Mutating a nanobody against a RelE/ParE family toxin

The target is a type II toxin-antitoxin system RelE/ParE family toxin from Verrucomicrobiota.

Target sequence: MDRRLVWTEKASGDIEATVRYIARRDPGAAARMGLGIYDRAQILLTQPEAGTILDEQRDGGWRKLIFRRWKIVYAIRGDAVIVGRVWPAAMGEADMQTPL

Starting nanobody, numbered sequentially along its chain: EVQLVESGGGLVQAGGSLRLFCAASGFDVGDYAIAWLRQAPGKRREWVALIFFFGLTIYADSVKDRFTISRDNAKNTVSLQMNSLKPEDTAIYFCARSGFGNMKLWGQGTQVTVSS

Computed backbone of the complex, before any changes:
């Protein structure tokens, strides 16, 4: 159970952009959202298959985990869980534009 | 096993500076979000500064441009540089680590007292 959570540059940038956007108006809300996304992803260290398989990814192995308005897109690679993107979810918002 | 120990507090005159340290053991500070919180007598604990694992820092409006959070992965510490201190900064300061929807505290905090 010594799995690692790895955030790609794209995923980290997705979170950073979200946090910076919210922080312009409400730094406390930005902190809560950024921490929330990070904390939701932590479940994958013990439950790596908690997310659903991402149908639009033909190469297999990619999954999504929903947090609020966000889709955490990740894959399991050996002892690592790799978060590739953090996208807006389709629940009342624009759908994903560019999958990994 | 997991510990966070705060240090560096003290008495300082308004306008002065102070540097707080948070020493971690049982985990690597580079793998988590680490925050500084503070609690003044009779008030609720409030968030002060946060550093994400990917390095982004954010600050409460009351301390922006006066406080700087930084991380030293080699020493496994997080620090808070506090400049231009005001009496309203008087509080017990705690460091906290992210975990499962909450920031968790382990230490007793370090007292900062700013006299006018």
């Amino acid at each position: 159970m010594d799995r690692r959570l790895v955030w790609t540059e794209k995923a980290s940038g997705d979170i950073e952009a979200t946090v910076r956007y919210i922080a312009r108006r409400d730094p406390g809300a930005a902190a809560r959202m950024g921490l929330g996304i990070y904390d939701r992803a932590q479940i994958l260290l013990t439950q790596p298959e908690a997310g659903t398989i991402l149908d639009e990814q033909r190469d297999g192995g990619w999954r999504k985990l929903i947090f609020r308005r966000w889709k955490i897109v990740y894959a399991i690679r050996g002892d690592a869980v790799i978060v590739g993107r953090v996208w807006p979810a389709a629940m009342g918002e624009a759908d994903m534009q560019t999958p990994l | 096993e997991v510990q966070l120990v705060e240090s560096g507090g003290g008495l300082v005159q308004a306008g002065g500076s102070l540097r707080l340290f948070c020493a971690a053991s049982g985990f690597d500070v580079g793998d988590y979000a680490i925050a500084w919180l503070r609690q003044a007598p009779g008030k609720r604990r409030e968030w002060v500064a946060l550093i994400f694992f990917f390095g982004l820092t954010i600050y409460a409006d009351s301390v922006k441009d006066r406080f700087t959070i930084s991380r030293d992965n080699a020493k496994n510490t997080v620090s808070l540089q506090m400049n231009s201190l005001k009496p309203e900064d008087t509080a017990i300061y705690f460091c906290a680590r992210s975990g499962f929807g909450n920031m968790k505290l382990w230490g007793q905090g370090t007292q900062v007292t700013v006299s006018s």

All structures and binding outcomes here come from calculation rather than experiment.

What does Phe54Leu+Ile58Val do to the nanobody? Both positions lie in CDR2, where Phe54 rests on the target's Ser12, Ile15 and Glu16, and Ile58 on its Val19, Ala30 and Ala31.

This candidate comes out ahead in the prediction and becomes the parent sequence, on which further mutations are made. Leu54 meets target Ser12 and Glu16, while Val58 touches target Pro27. Binder residues 53 and 54 both gain backbone hydrogen bonds to Glu16, although some contacts with target Leu35 and Tyr38 disappear elsewhere. Smaller side chains may let the loop settle around Glu16, but neither mutation can be credited alone.

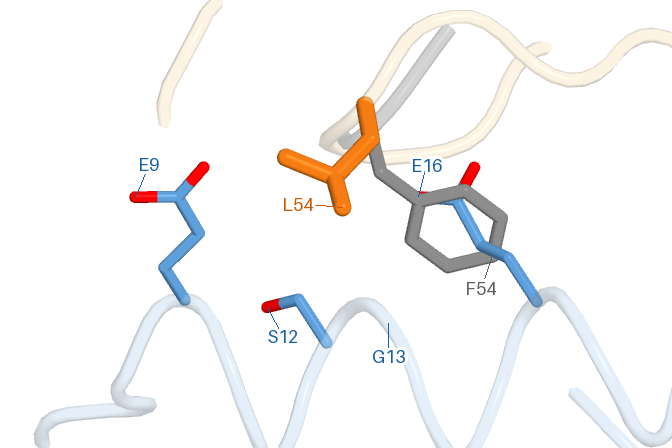
Phe54Leu, with the old binder laid onto the new pose, shows the old side chain in gray, the new in orange, and target Glu9, Ser12, Gly13 and Glu16 in blue. The close-ups each come from a single predicted structure, whose polar contacts are dashed; only those that persist from model to model count as bonds in the text.

How does Phe53Leu fare? This CDR2 ring contacts target Trp7, Ser12 and Tyr38, and the residue has a backbone hydrogen bond to Glu16.

It is expected to be a much stronger binder and is carried forward. Leu53 retains all but the Ser12 contact. In CDR3, Gly99 gains a backbone hydrogen bond to target Asp39, and Met103 reaches target Leu35. Leucine probably fits beside the target's two aromatic residues more easily than a rigid ring does.

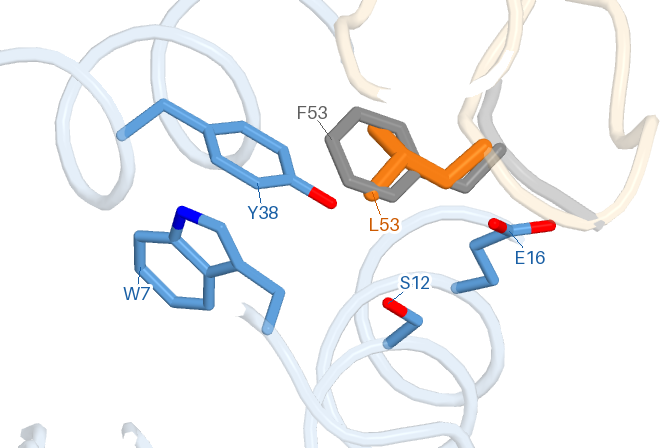
Phe53Leu is shown with target Trp7, Ser12, Glu16 and Tyr38.

What follows from Leu50Pro+Gly99Ser? Leu50 in CDR2 lies against target Ala31 and Leu35, while Gly99 makes the backbone bond to target Asp39.

The calculation disfavors the pair, so the parent sequence stands. Pro50 keeps both contacts, but Ser99 loses the bond and only grazes target Gln42. Proline may strain the backbone, or position 99 may need glycine's flexibility; this candidate cannot separate the two.

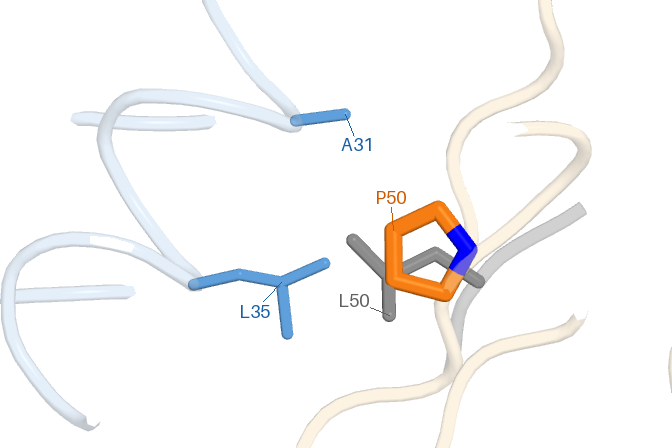
Leu50Pro is shown with target Ala31 and Leu35.

What is the effect of Ser98Val? This CDR3 serine lightly brushes target Leu35, Tyr38 and Asp39.

The mutation is predicted to be damaging and is dropped. Val98 settles against target Leu35 and binder Asn102 against target Asp39, but Gly99 loses its hydrogen bond. The branched side chain may push CDR3 into a less suitable shape despite the added packing.

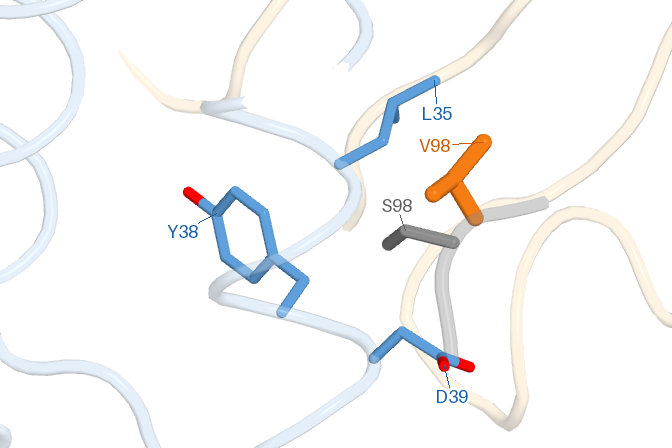
Ser98Val is shown with target Leu35, Tyr38 and Asp39.

How does Asp28Asn compare with the parent sequence? Asp28 sits in CDR1 and has no lasting contact with the target.

The two are about level in the prediction, and the mutation is not kept. Asn28 makes no lasting contact either, which probably explains why removing the charge matters little.

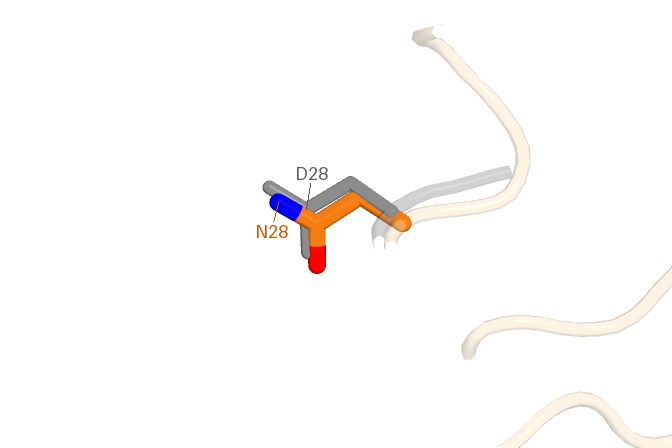
Asp28Asn is shown with no target residue near enough to draw.

What happens with Leu53Tyr? The leucine touches target Trp7 and Tyr38 and has a backbone bond to Glu16.

A weaker binder is expected, and leucine stays. Tyr53 keeps the bond but trades Trp7 and Tyr38 for target Ser12, while binder Leu54 loses a contact with target Glu9. Both phenylalanine and tyrosine trail leucine here, suggesting that the site accommodates aromatic rings poorly.

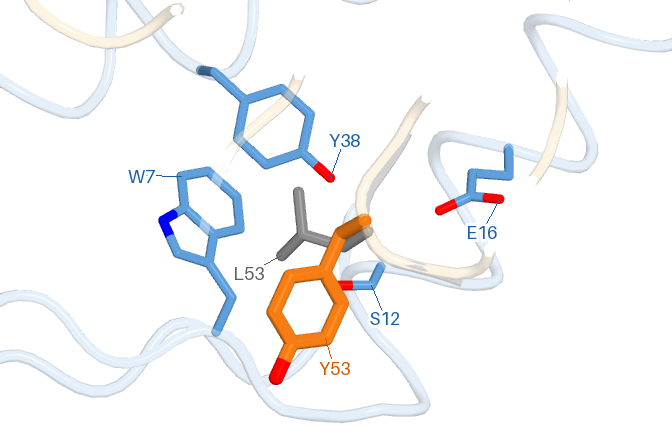
Leu53Tyr is shown with target Trp7, Ser12, Glu16 and Tyr38.

Where does Leu50Val+Leu53Met land? The first leucine rests on target Ala31 and Leu35, the second on target Trp7 and Tyr38.

The pair is predicted to be tolerated, without displacing the parent sequence. The shorter Val50 only skims its partners, whereas Met53 preserves leucine's contacts and adds target Ser12. A flexible, nonaromatic side chain seems to suit position 53, although opposing effects could be hidden within the pair.

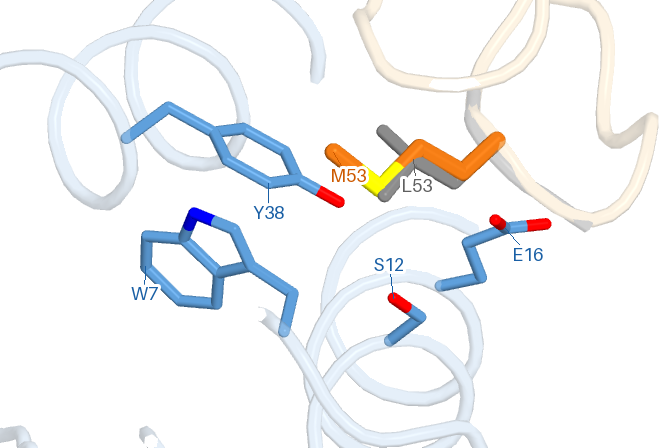
Leu53Met is shown with target Trp7, Ser12, Glu16 and Tyr38.

What about Leu53Ile+Gly55Ala? Leu53 sits against target Trp7 and Tyr38, and Gly55, in the same loop, just reaches target Glu16.

The calculation has no clear preference, so neither mutation is retained. Ile53 contacts target Trp7, Ser12 and Tyr38 and keeps the backbone bond to Glu16, while Ala55 stays peripheral. This again suggests that position 53 accepts several nonaromatic hydrophobic shapes.

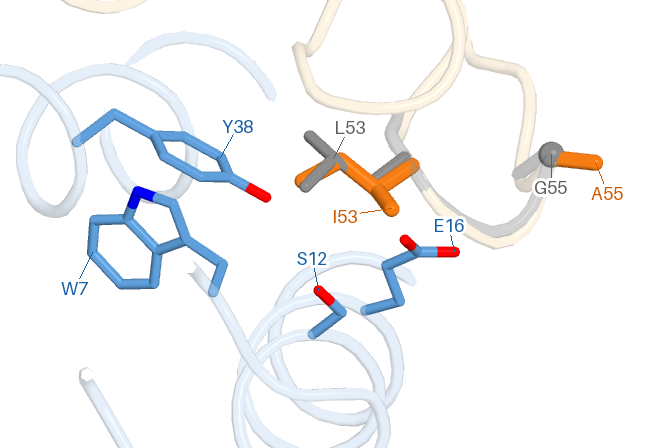
Leu53Ile+Gly55Ala is shown with target Trp7, Ser12, Glu16 and Tyr38.

What does Leu50Asn do? It puts a polar amide where leucine meets target Ala31 and Leu35.

It is predicted to be tolerated, and the parent sequence is unchanged. Asn50 still lies against Leu35 but gives up Ala31. Position 50 apparently does not require a hydrophobic side chain, even though its partners are nonpolar.

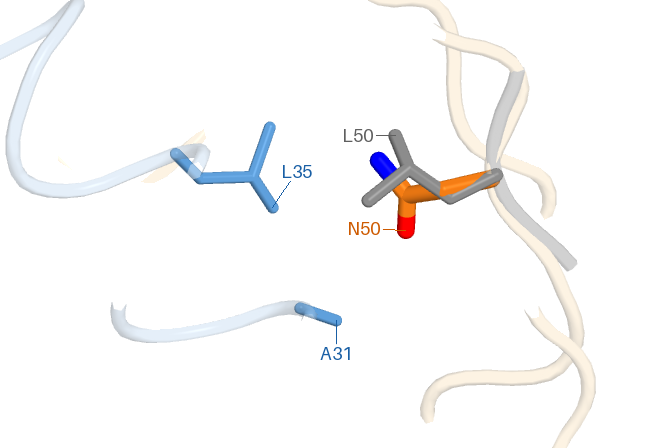
Leu50Asn is shown with target Ala31 and Leu35.

How does the design respond to Gly99Val? This CDR3 glycine engages target Asp39 through a backbone hydrogen bond.

The candidate comes out behind in the prediction and is set aside. Val99 has no persistent target contact, and binder Ser98 bonds to Asp39 instead. Together with the earlier candidate containing Ser99, this suggests that the loop benefits from glycine's small size or backbone freedom.

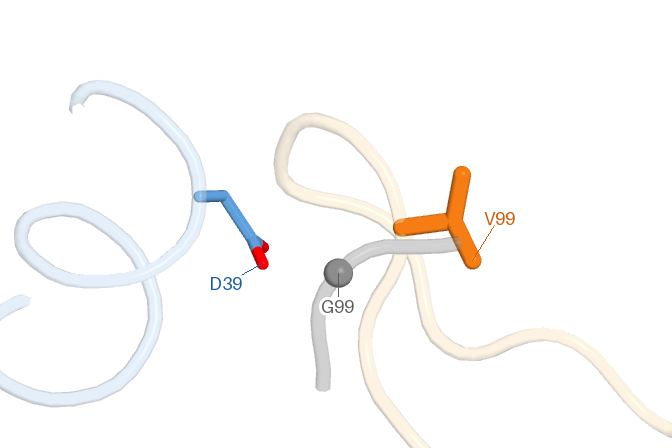
Gly99Val is shown with target Asp39, the old binder laid onto the new pose.

What comes of Ala33Pro+Phe100Leu? Ala33 in CDR1 has only glancing contact with target Leu35, as does Phe100 in CDR3 with target Asp39.

The pair is favored by the calculation and becomes the parent sequence. Pro33 nestles against target Leu35 and Tyr38, while Leu100 only brushes target Asp39 and Gln42. Proline's compact ring plausibly fills space that alanine leaves open, though a contribution from Leu100 cannot be excluded.

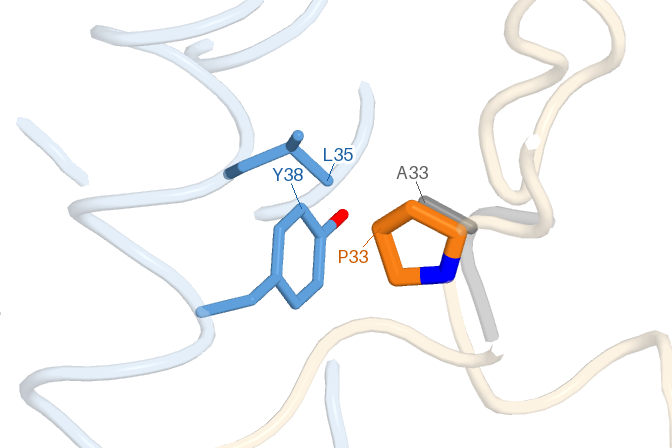
Ala33Pro is shown with target Leu35 and Tyr38.

How does Leu56Val+Gly101Arg perform? Leu56 in CDR2 lies across target Glu16, Val19 and Arg20, with a backbone bond to Glu16. Gly101 in CDR3 has no consistent partner.

The predicted result is about the same, and the pair is not adopted. Val56 keeps its interactions with Glu16 but loses the other two, while binder Gly55 gains a backbone bond to Glu16 that may compensate. Arg101 finds no lasting contact.

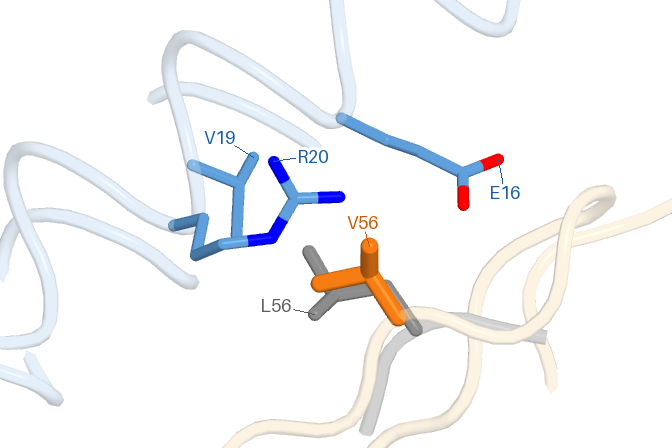
Leu56Val is shown with target Glu16, Val19 and Arg20.

What is the outcome of Pro33Phe+Gly55His? Pro33 rests on target Leu35 and Tyr38, and Gly55 grazes target Glu16.

This candidate is expected to be a far weaker binder and is discarded. Phe33 touches target Gly34, Leu35 and Tyr38, while His55 hardly engages Glu16. Binder Phe52 loses target Tyr38 and picks up Ile15. The large ring at 33 may displace Phe52, but histidine could also disturb the CDR2 turn, so the cause remains uncertain.

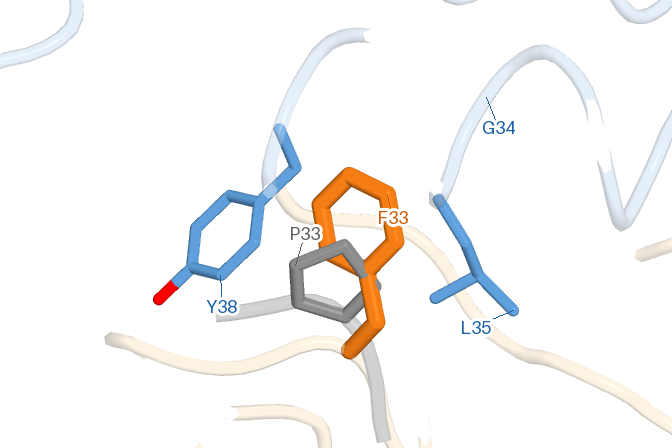
Pro33Phe is shown with target Gly34, Leu35 and Tyr38.

What does Leu56Val do alone? It shortens the side chain that spans target Glu16, Val19 and Arg20.

The prediction is essentially unchanged, and leucine remains. Val56 holds only Glu16, and binder Gly55 again bonds to that residue. Binder Gly99 loses its bond to target Asp39 at no evident net cost, so losing that bond may not fully explain the results at positions 98 and 99.

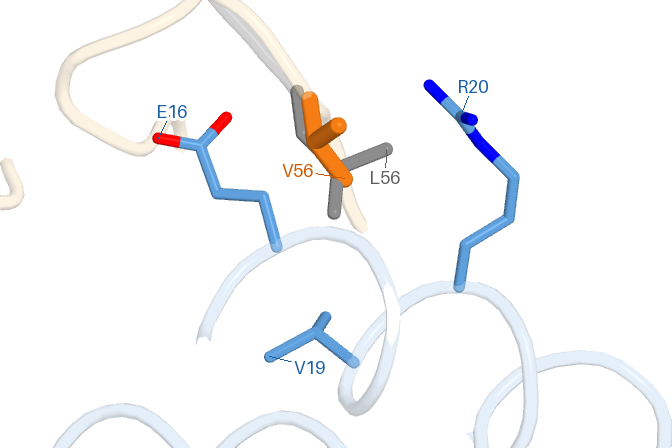
Leu56Val is shown beside target Glu16, Val19 and Arg20.

And what does Gly101Arg do alone? In the parent sequence, this glycine makes no sustained target contact.

Arginine is predicted to be tolerated but is not carried forward. It only skims target Asp39 and Gln42. A positive charge near an aspartate seems to add little when no steady salt bridge forms.

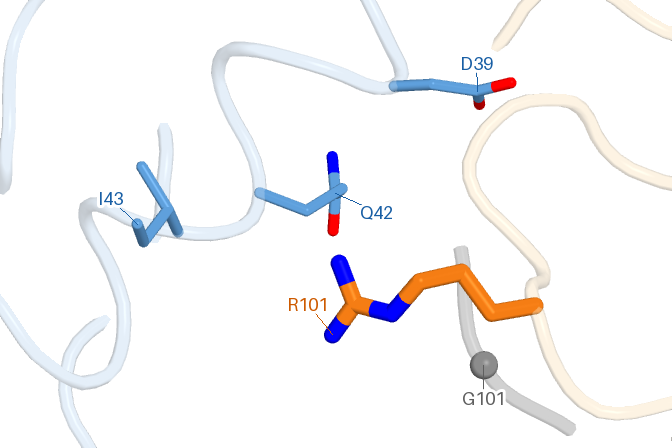
Gly101Arg is shown with target Asp39, Gln42 and Ile43.

How does Asn102Ala turn out? This CDR3 asparagine has no regular contact with the target.

The calculation treats it as neutral, leaving the parent sequence in place. Ala102 is likewise unengaged, so the amide appears dispensable.

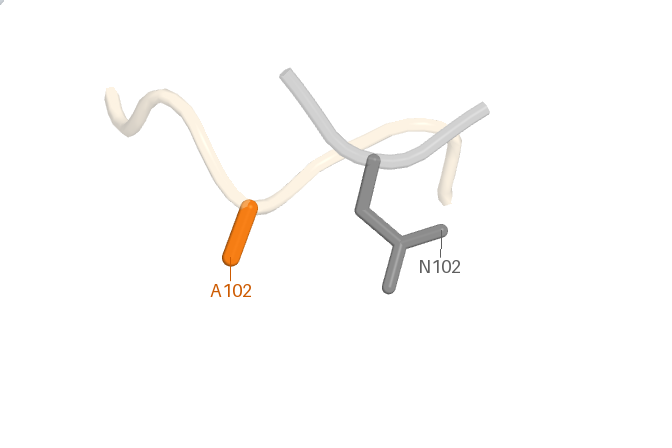
Asn102Ala is shown with the old binder laid onto the new pose and no target residue close enough to draw.

The best design overall carries Ala33Pro+Phe53Leu+Phe54Leu+Ile58Val+Phe100Leu. It is expected to be a much stronger binder than the starting nanobody, and its interface is modelled with confidence.

Final sequence: EVQLVESGGGLVQAGGSLRLFCAASGFDVGDYPIAWLRQAPGKRREWVALIFLLGLTVYADSVKDRFTISRDNAKNTVSLQMNSLKPEDTAIYFCARSGLGNMKLWGQGTQVTVSS

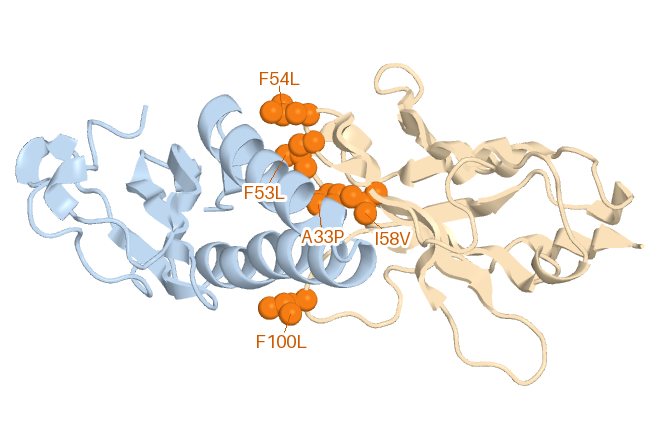
The whole final complex shows the target in pale blue, the binder in pale orange, and side chains that differ from the start as orange spheres.

Against this target, the predictions favor an interface carried mainly by a hydrophobic CDR2. Binder Phe52 spans target Glu16, Val19, Gly34 and Tyr38, while binder Leu53, Leu54 and Leu56 all make backbone hydrogen bonds to Glu16. The clearest preference is at position 53, beside target Trp7 and Tyr38: leucine is favored over aromatic rings, and methionine and isoleucine are tolerated within paired mutations. Leu54 and Val58 are favored together over their larger predecessors.

Around that loop, the binder's framework Trp47 covers target Pro27, Gly28 and Ala31, although, like Phe52, it is never varied. Compact Pro33, favored together with Leu100, meets target Leu35 and Tyr38, and the small Ser98 and Gly99 suit the surface near target Asp39. Binder positions 28, 50, 56, 101 and 102 accept some change without predicted gain. The predictions argue against phenylalanine or tyrosine at 53, valine at 98 or 99, and the combinations Leu50Pro+Gly99Ser and, especially, Pro33Phe+Gly55His.